Client: How does a binder cover a greasy patch while also accommodating the polar and charged groups around it? That is the problem at this largely helical site on an anti-sigma factor antagonist from Bacteroidales.

The target sequence is: MTQIIKEGGKTIIKTGSRIDTMNANQFEQDIQPALKEGGVDLEMDCTELTYMASSGLRIIQKTMRIVTQLKGQFKITNVSPEIYKILAMTGFTKFMKVEQKKA

The starting design, a 94-residue minibinder, is: SKEEEEAAAKQTEKNAKQDLKDIKEIVKNRVLLEIKNSGKQLSKKLAKYYGKKFKKHAKNIARVFMKHFAIHVDTKLQKAVVKRQLKKFLKEVN

Co-folded model of the target and the binder:
Amino acid sequence: MTQIIKEGGKTIIKTGSRIDTMNANQFEQDIQPALKEGGVDLEMDCTELTYMASSGLRIIQKTMRIVTQLKGQFKITNVSPEIYKILAMTGFTKFMKVEQKKA
Amino acid sequence: SKEEEEAAAKQTEKNAKQDLKDIKEIVKNRVLLEIKNSGKQLSKKLAKYYGKKFKKHAKNIARVFMKHFAIHVDTKLQKAVVKRQLKKFLKEVN
Repeated sequence: MTQIIKEGGKTIIKTGSRIDTMNANQFEQDIQPALKEGGVDLEMDCTELTYMASSGLRIIQKTMRIVTQLKGQFKITNVSPEIYKILAMTGFTKFMKVEQKKA
Repeated sequence: SKEEEEAAAKQTEKNAKQDLKDIKEIVKNRVLLEIKNSGKQLSKKLAKYYGKKFKKHAKNIARVFMKHFAIHVDTKLQKAVVKRQLKKFLKEVN
């Protein structure tokens, strides 16, 4: 389940276990408050994330565009090796900070 | 039940097709941006080079993405559908 945590000037979006075709629209709507109220310093925490369809890539791309327009910072954290490989191969790691889970 | 498995496999087919379509679009946009950033006029030779680059990237990403998909479906039928969609995609991208 998506959670939004505000701490200081930083906003953390904690994903659920999946971002897929069934829940992508809901996930995108759930994160909108983080983008409108405090999207300047934004972290997407993927600790629970085990599966991500292409819809997840589209949402991440849109989020990066919004944060860039706001002259903010956007990073993705606690990414599993499997999901990191997807983000790297699709070129996302060239344009945003992506941190893998620590072993 | 068999009916539930077949419905899940049909949905899996739809989802795999959508993922592969999205992958093509992502790779196309990446290549177009690279062309734009190069500042070069698009000759026949340059177009052939970027066409090859598009195909290589799309195939590689599709393989990784469909492996990811197949690990995360429940039934052998769903896994077979994902593999079939990947095979079709690899043949289409020449």

Consultant: Every structure here, and every gain, loss or tie in binding, is computed rather than measured. On the binder's first helix, Asp19 and Asp22 hydrogen-bond to target Ser54, and Asp22 pairs with target Arg58. Binder Ile26 rests on target Leu57, while binder Arg30 reaches target Met89 and Thr90. On the second helix, Ile61, Val64 and Phe65 cover a patch including the target's Leu57, Ile86 and Met89, and His68 and His72 meet its Tyr51 and Glu82.

Client: Is Arg30→Phe in the binder a favourable edit?

Consultant: Yes, it is predicted to be favourable, and this variant becomes the current lead. Arginine hydrogen-bonds to the backbone of target Met89. Phenylalanine gives that up and settles among target Gln61, Met64, Gly91, Phe92 and Phe95, while binder Ile26 and Asn29 gain hydrogen bonds to Gln61. This largely nonpolar pocket probably suits a neutral side chain better than a charged one.

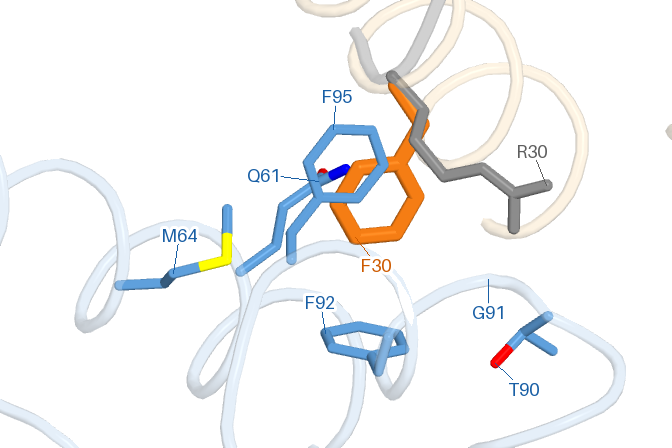
Arg30→Phe, with the old binder laid onto the new pose, shows the old side chain in gray, the new in orange, and target residues including Met64, Phe92 and Phe95 in blue. Throughout, dashed lines are the polar contacts of just the one model drawn; some don't hold up in repeat predictions, and the text doesn't count them.

Client: Does Phe30→His make a better or a worse binder?

Consultant: Neither; predicted binding stays comparable, and Phe30 remains. Histidine loses target Met64 but still touches Gly91, Phe92 and Phe95, and it hydrogen-bonds to Gln61 and the Thr90 backbone. Those bonds may offset the reduced packing.

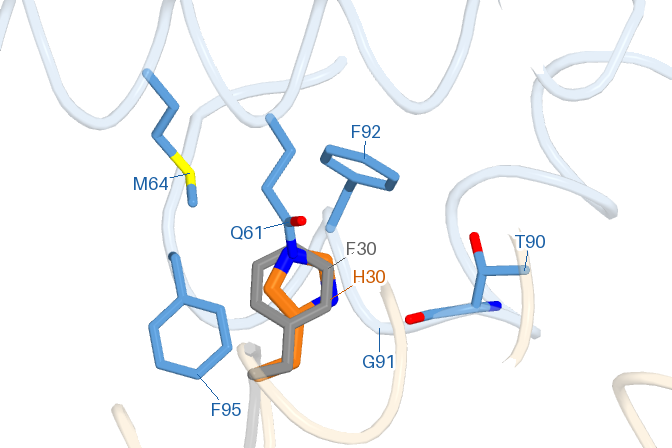
Phe30→His is shown with target Gln61, Thr90, Phe92 and Phe95.

Client: What is the verdict on Ile61→Met: tighter, looser or the same?

Consultant: The same, by prediction, so the edit is not kept. On the second helix, isoleucine lies against target Met89 and Thr90, whereas methionine retains only Thr90. A new hydrogen bond from binder His57 to that threonine's backbone may compensate.

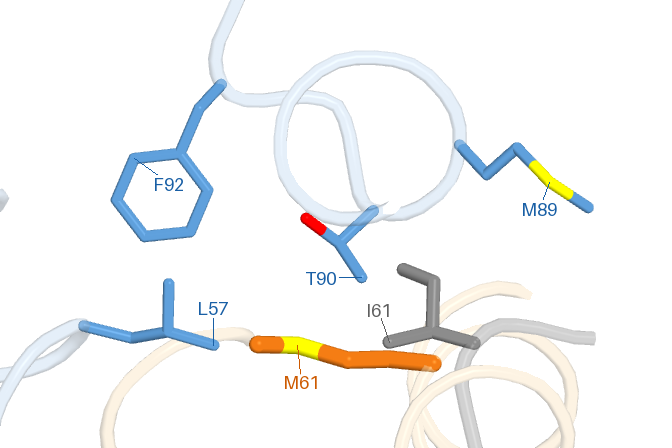
Ile61→Met is shown with target Leu57, Met89, Thr90 and Phe92.

Client: Does Glu34→Gln affect binding?

Consultant: It doesn't appear to in the model, and Glu34 stays. This first-helix glutamate has no stable contact with the target in the current lead, and glutamine only grazes target Phe95, so removing the charge seems to change little.

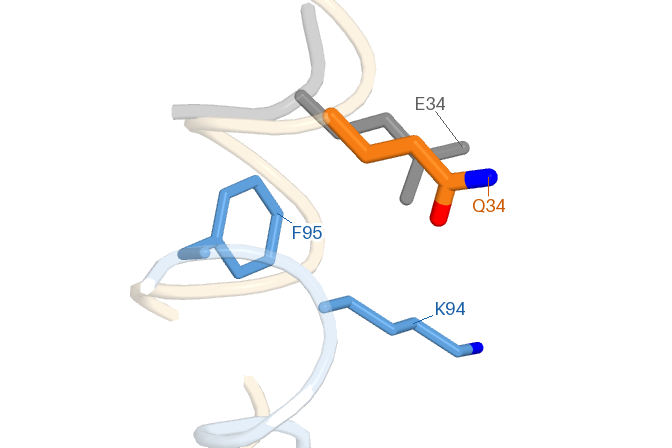
Glu34→Gln is shown with target Lys94 and Phe95.

Client: Would His68→Phe be favourable?

Consultant: It is predicted to be neutral, so His68 stays. Both rings sit against target Tyr51, Glu82 and Ile86, but only histidine hydrogen-bonds to Glu82. The ring's fit may matter more than that bond.

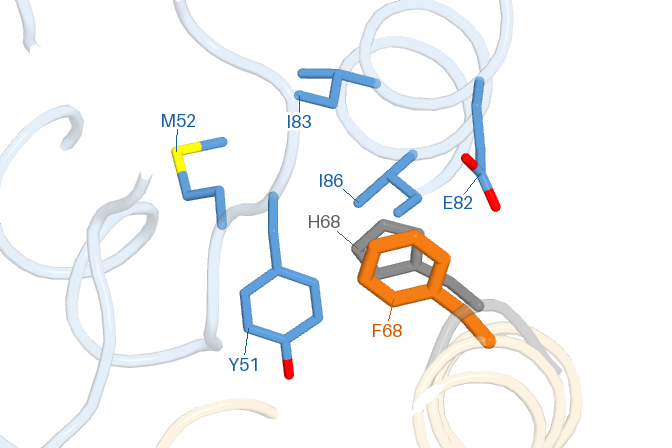
His68→Phe is shown with target Tyr51, Glu82 and Ile86.

Client: Is the binder better or worse with Ile26→Thr?

Consultant: Far worse, by prediction, and the current lead keeps Ile26. Isoleucine fits against target Leu57, Arg58, Gln61 and Phe92. The smaller, polar threonine retains only the Phe92 contact and the backbone hydrogen bond to Gln61, and binder Asp22 loses its bond to target Ser54. This spot seems to need nonpolar bulk.

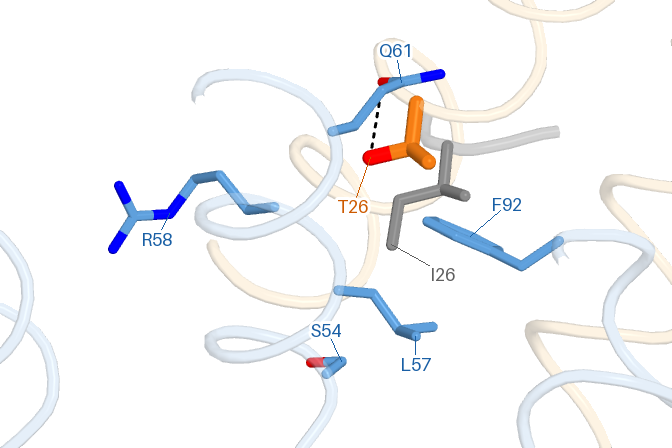
Ile26→Thr is shown with target Leu57, Arg58, Gln61 and Phe92.

Client: Tighter, looser or the same with Leu33→His?

Consultant: Looser in the prediction, so Leu33 stays. From the first helix, leucine leans on target Phe95, while histidine finds no lasting contact. Nearby, binder Phe30 loses touch with target Gln61, Met64 and Gly91, which suggests that leucine also helps seat that ring.

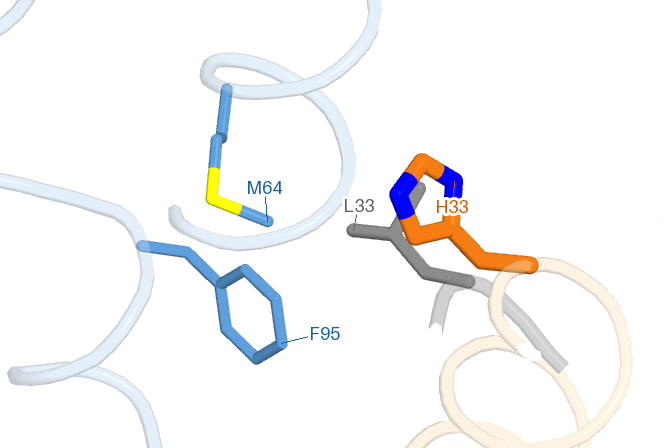
Leu33→His is shown with target Met64 and Phe95.

Client: Tell me whether Phe30→Ile affects binding.

Consultant: It isn't predicted to, and Phe30 is retained. Isoleucine no longer reaches target Gln61 or Met64 but still covers Gly91, Phe92 and Phe95, and binder Glu34 gains a salt bridge to target Lys94. An aromatic ring is apparently optional here.

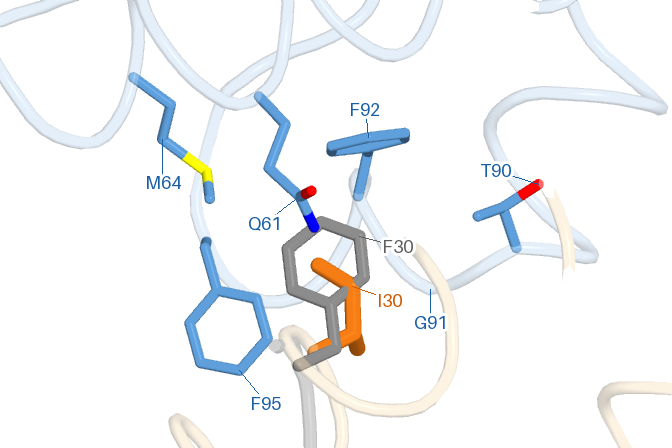
Phe30→Ile is shown with target Gln61, Met64, Phe92 and Phe95.

Client: Is Phe69→Val a favourable edit?

Consultant: Yes, the predicted gain is large, and this variant, which also carries Phe30, becomes the current lead. Either side chain on the second helix merely brushes target Tyr51. Elsewhere, binder Asp19 gains a hydrogen bond to the backbone of target Ser54, and binder Val64 meets target Lys85. These small shifts don't explain so large an effect.

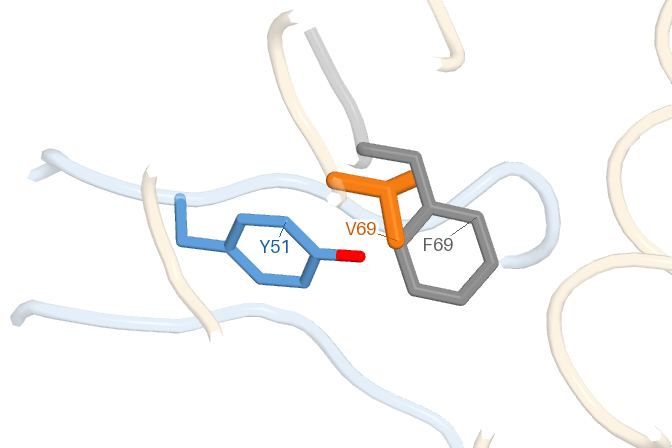
Phe69→Val is shown with target Tyr51.

Client: Does Asn29→Thr give a better or a worse binder?

Consultant: Neither; computed binding is comparable, so Asn29 stays. On the first helix, threonine still touches target Gln61 but lacks asparagine's hydrogen bond to it. That bond may be worth little, or a new contact between binder Val27 and target Thr90 may balance its loss.

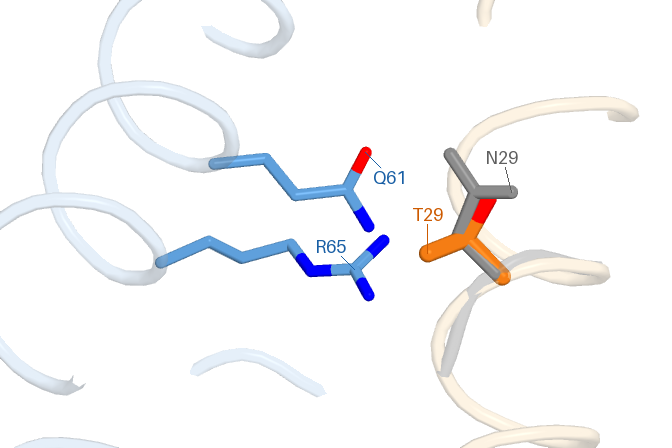
Asn29→Thr is shown with target Gln61 and Arg65.

Client: What is your verdict on Phe30→Trp?

Consultant: Looser binding is predicted, and the edit is dropped. Tryptophan keeps most of phenylalanine's neighbours and adds a hydrogen bond to the backbone of target Thr90. However, binder Asp19 loses its bond to the target's Ser54 backbone, and binder Ile61 and Val64 part from target Met89 and Lys85. The larger ring may fit only by disturbing the rest of the interface.

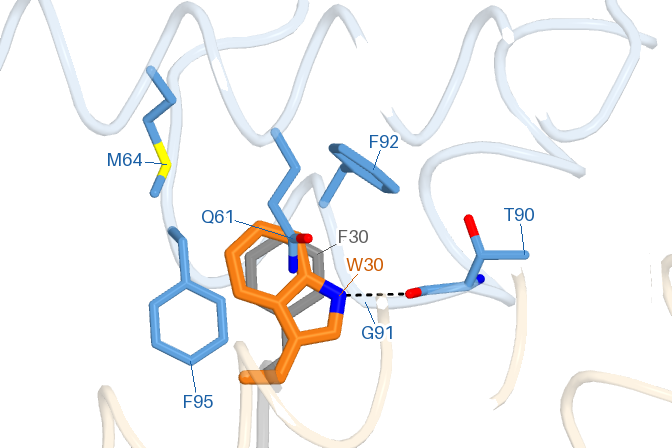
Phe30→Trp is shown with target Met64, Thr90, Phe92 and Phe95.

Client: Does Asp19→Leu change how the binder holds the target?

Consultant: It seems to: predicted binding weakens sharply, so Asp19 stays. Aspartate hydrogen-bonds to both the side chain and the backbone of target Ser54. Leucine can do neither and hardly reaches it, and binder Phe65 loses contact with target Ala53 and Ser54. A polar anchor appears to be missing.

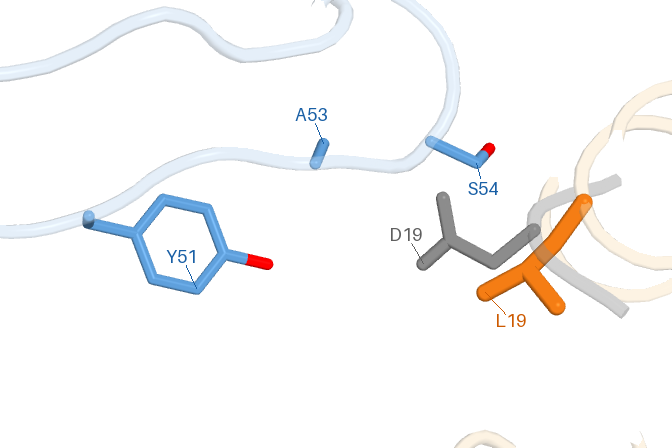
Asp19→Leu is shown with target Tyr51, Ala53 and Ser54.

Client: Is His68→Arg favourable?

Consultant: No, it is predicted to be unfavourable and is not kept. Arginine forms a salt bridge with target Glu82 and still touches Ile86, but it gives up histidine's packing against Tyr51 and its bond to the Met52 backbone. Pairing charges probably cannot replace a well-seated ring here.

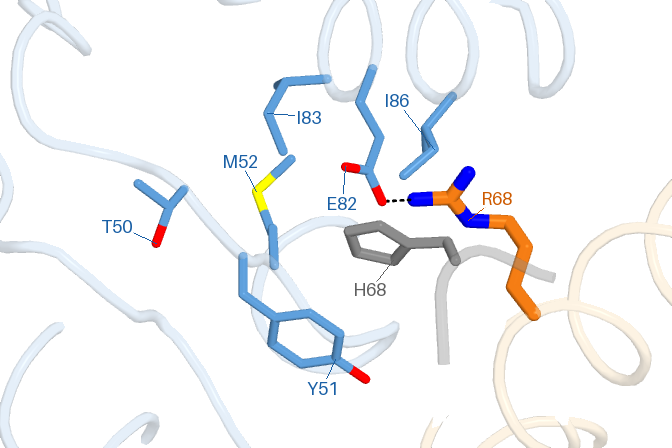
His68→Arg is shown with target Tyr51, Met52, Glu82 and Ile86.

Client: Better or worse with Asp19→His?

Consultant: Neither; it stays comparable in the model, and the current lead keeps Asp19. Histidine loses the bond to the backbone of target Ser54 but still hydrogen-bonds to its side chain, and adds contact with Ala53. Hydrogen bonding, more than negative charge, seems to be what counts.

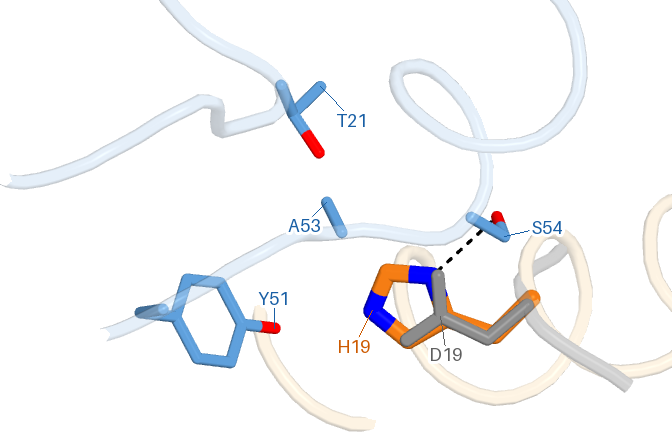
Asp19→His is shown with target Thr21, Ala53 and Ser54.

Client: With Val69 now in place, is His68→Phe tighter, looser or the same?

Consultant: The same again, as computed, so His68 remains. Phenylalanine forfeits the hydrogen bonds to target Met52 and Glu82, and binder His72 loses its own bond to Glu82. But the ring still lies against target Tyr51, Glu82 and Ile86 and now reaches Ile83, which may make up the difference.

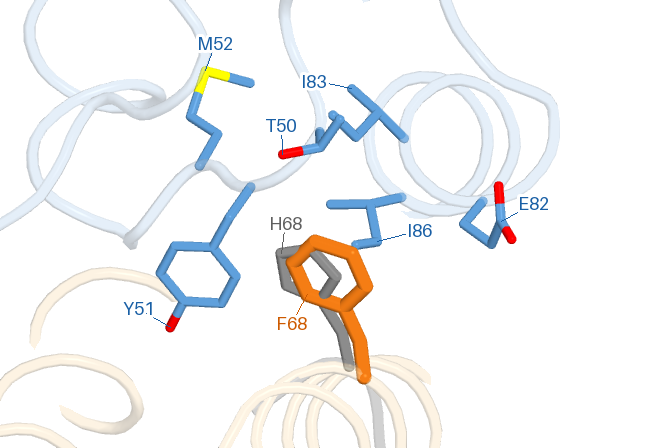
His68→Phe is shown with target Tyr51, Glu82, Ile83 and Ile86.

Client: Does Asp19→Thr affect binding?

Consultant: It seems to: modelled binding weakens, and the edit is set aside. Threonine touches target Ser54 without making aspartate's hydrogen bonds. Its hydroxyl may sit too close to the binder's backbone to reach, so polarity alone appears insufficient.

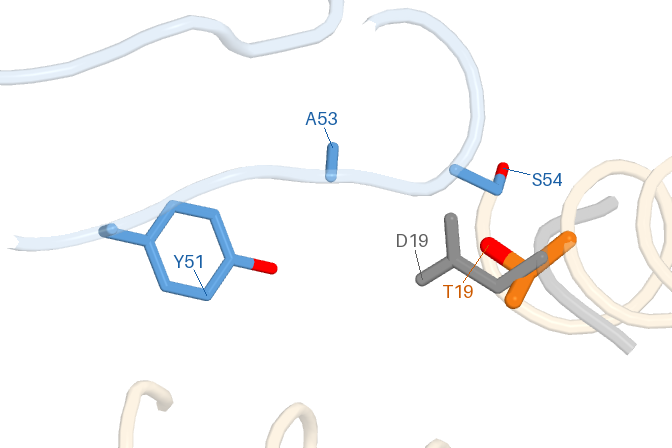
Asp19→Thr is shown with target Tyr51, Ala53 and Ser54.

Client: Would Ile61→Ala be a favourable edit?

Consultant: Yes, it is predicted to be favourable, and this variant becomes the current lead. Alanine keeps the contact with target Thr90 and gives up Met89. Binder Asn60 now meets that methionine, and binder Val64 gains target Ile86. A small side chain may let its neighbours settle closer than isoleucine or methionine allows.

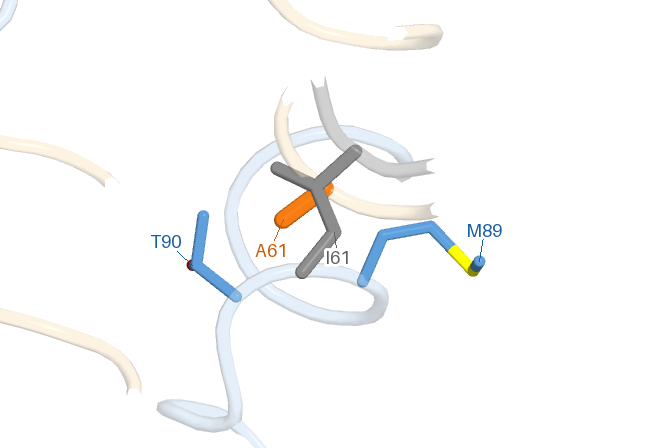
Ile61→Ala is shown with target Met89 and Thr90.

Client: Which design ranks best overall?

Consultant: The variant with Arg30→Phe + Phe69→Val + Ile61→Ala. It is predicted to bind far better than the start, and its interface is modelled with confidence.

Its sequence is: SKEEEEAAAKQTEKNAKQDLKDIKEIVKNFVLLEIKNSGKQLSKKLAKYYGKKFKKHAKNAARVFMKHVAIHVDTKLQKAVVKRQLKKFLKEVN

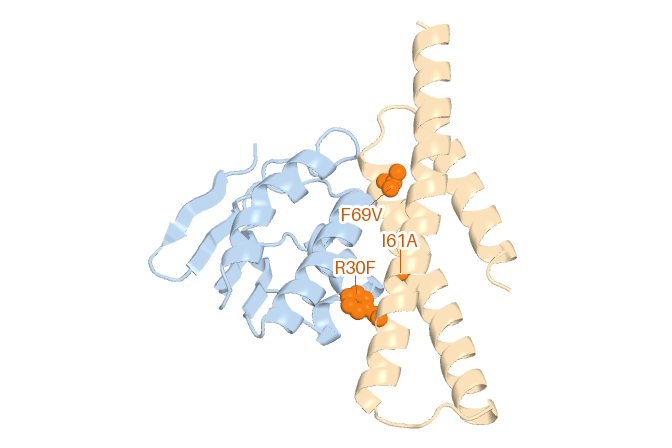
The whole final complex shows the target in pale blue and the binder in pale orange, with Arg30→Phe + Phe69→Val + Ile61→Ala as orange spheres.

Client: So what does this target want from a binder?

Consultant: The predictions favour a nonpolar ridge on the binder's first helix, with Ile26, Phe30 and Leu33 covering the target's Leu57, Phe92 and Phe95. Binder position 30 accepts phenylalanine, isoleucine or histidine, while charged arginine and oversized tryptophan fare worse. At position 19, they favour a side chain that can hydrogen-bond to target Ser54, either aspartate or histidine.

On the second helix, they favour a histidine or phenylalanine ring at 68 against target Tyr51, a small alanine at 61, and valine over phenylalanine at 69, though the reason for that is unclear. Binder Asp22, Val64, Phe65 and His72 also line the interface, but no variant tests them. The predictions argue against polar replacements like threonine at 26 or histidine at 33, against losing the hydrogen bonding at 19, and against trading the ring at 68 for a salt bridge.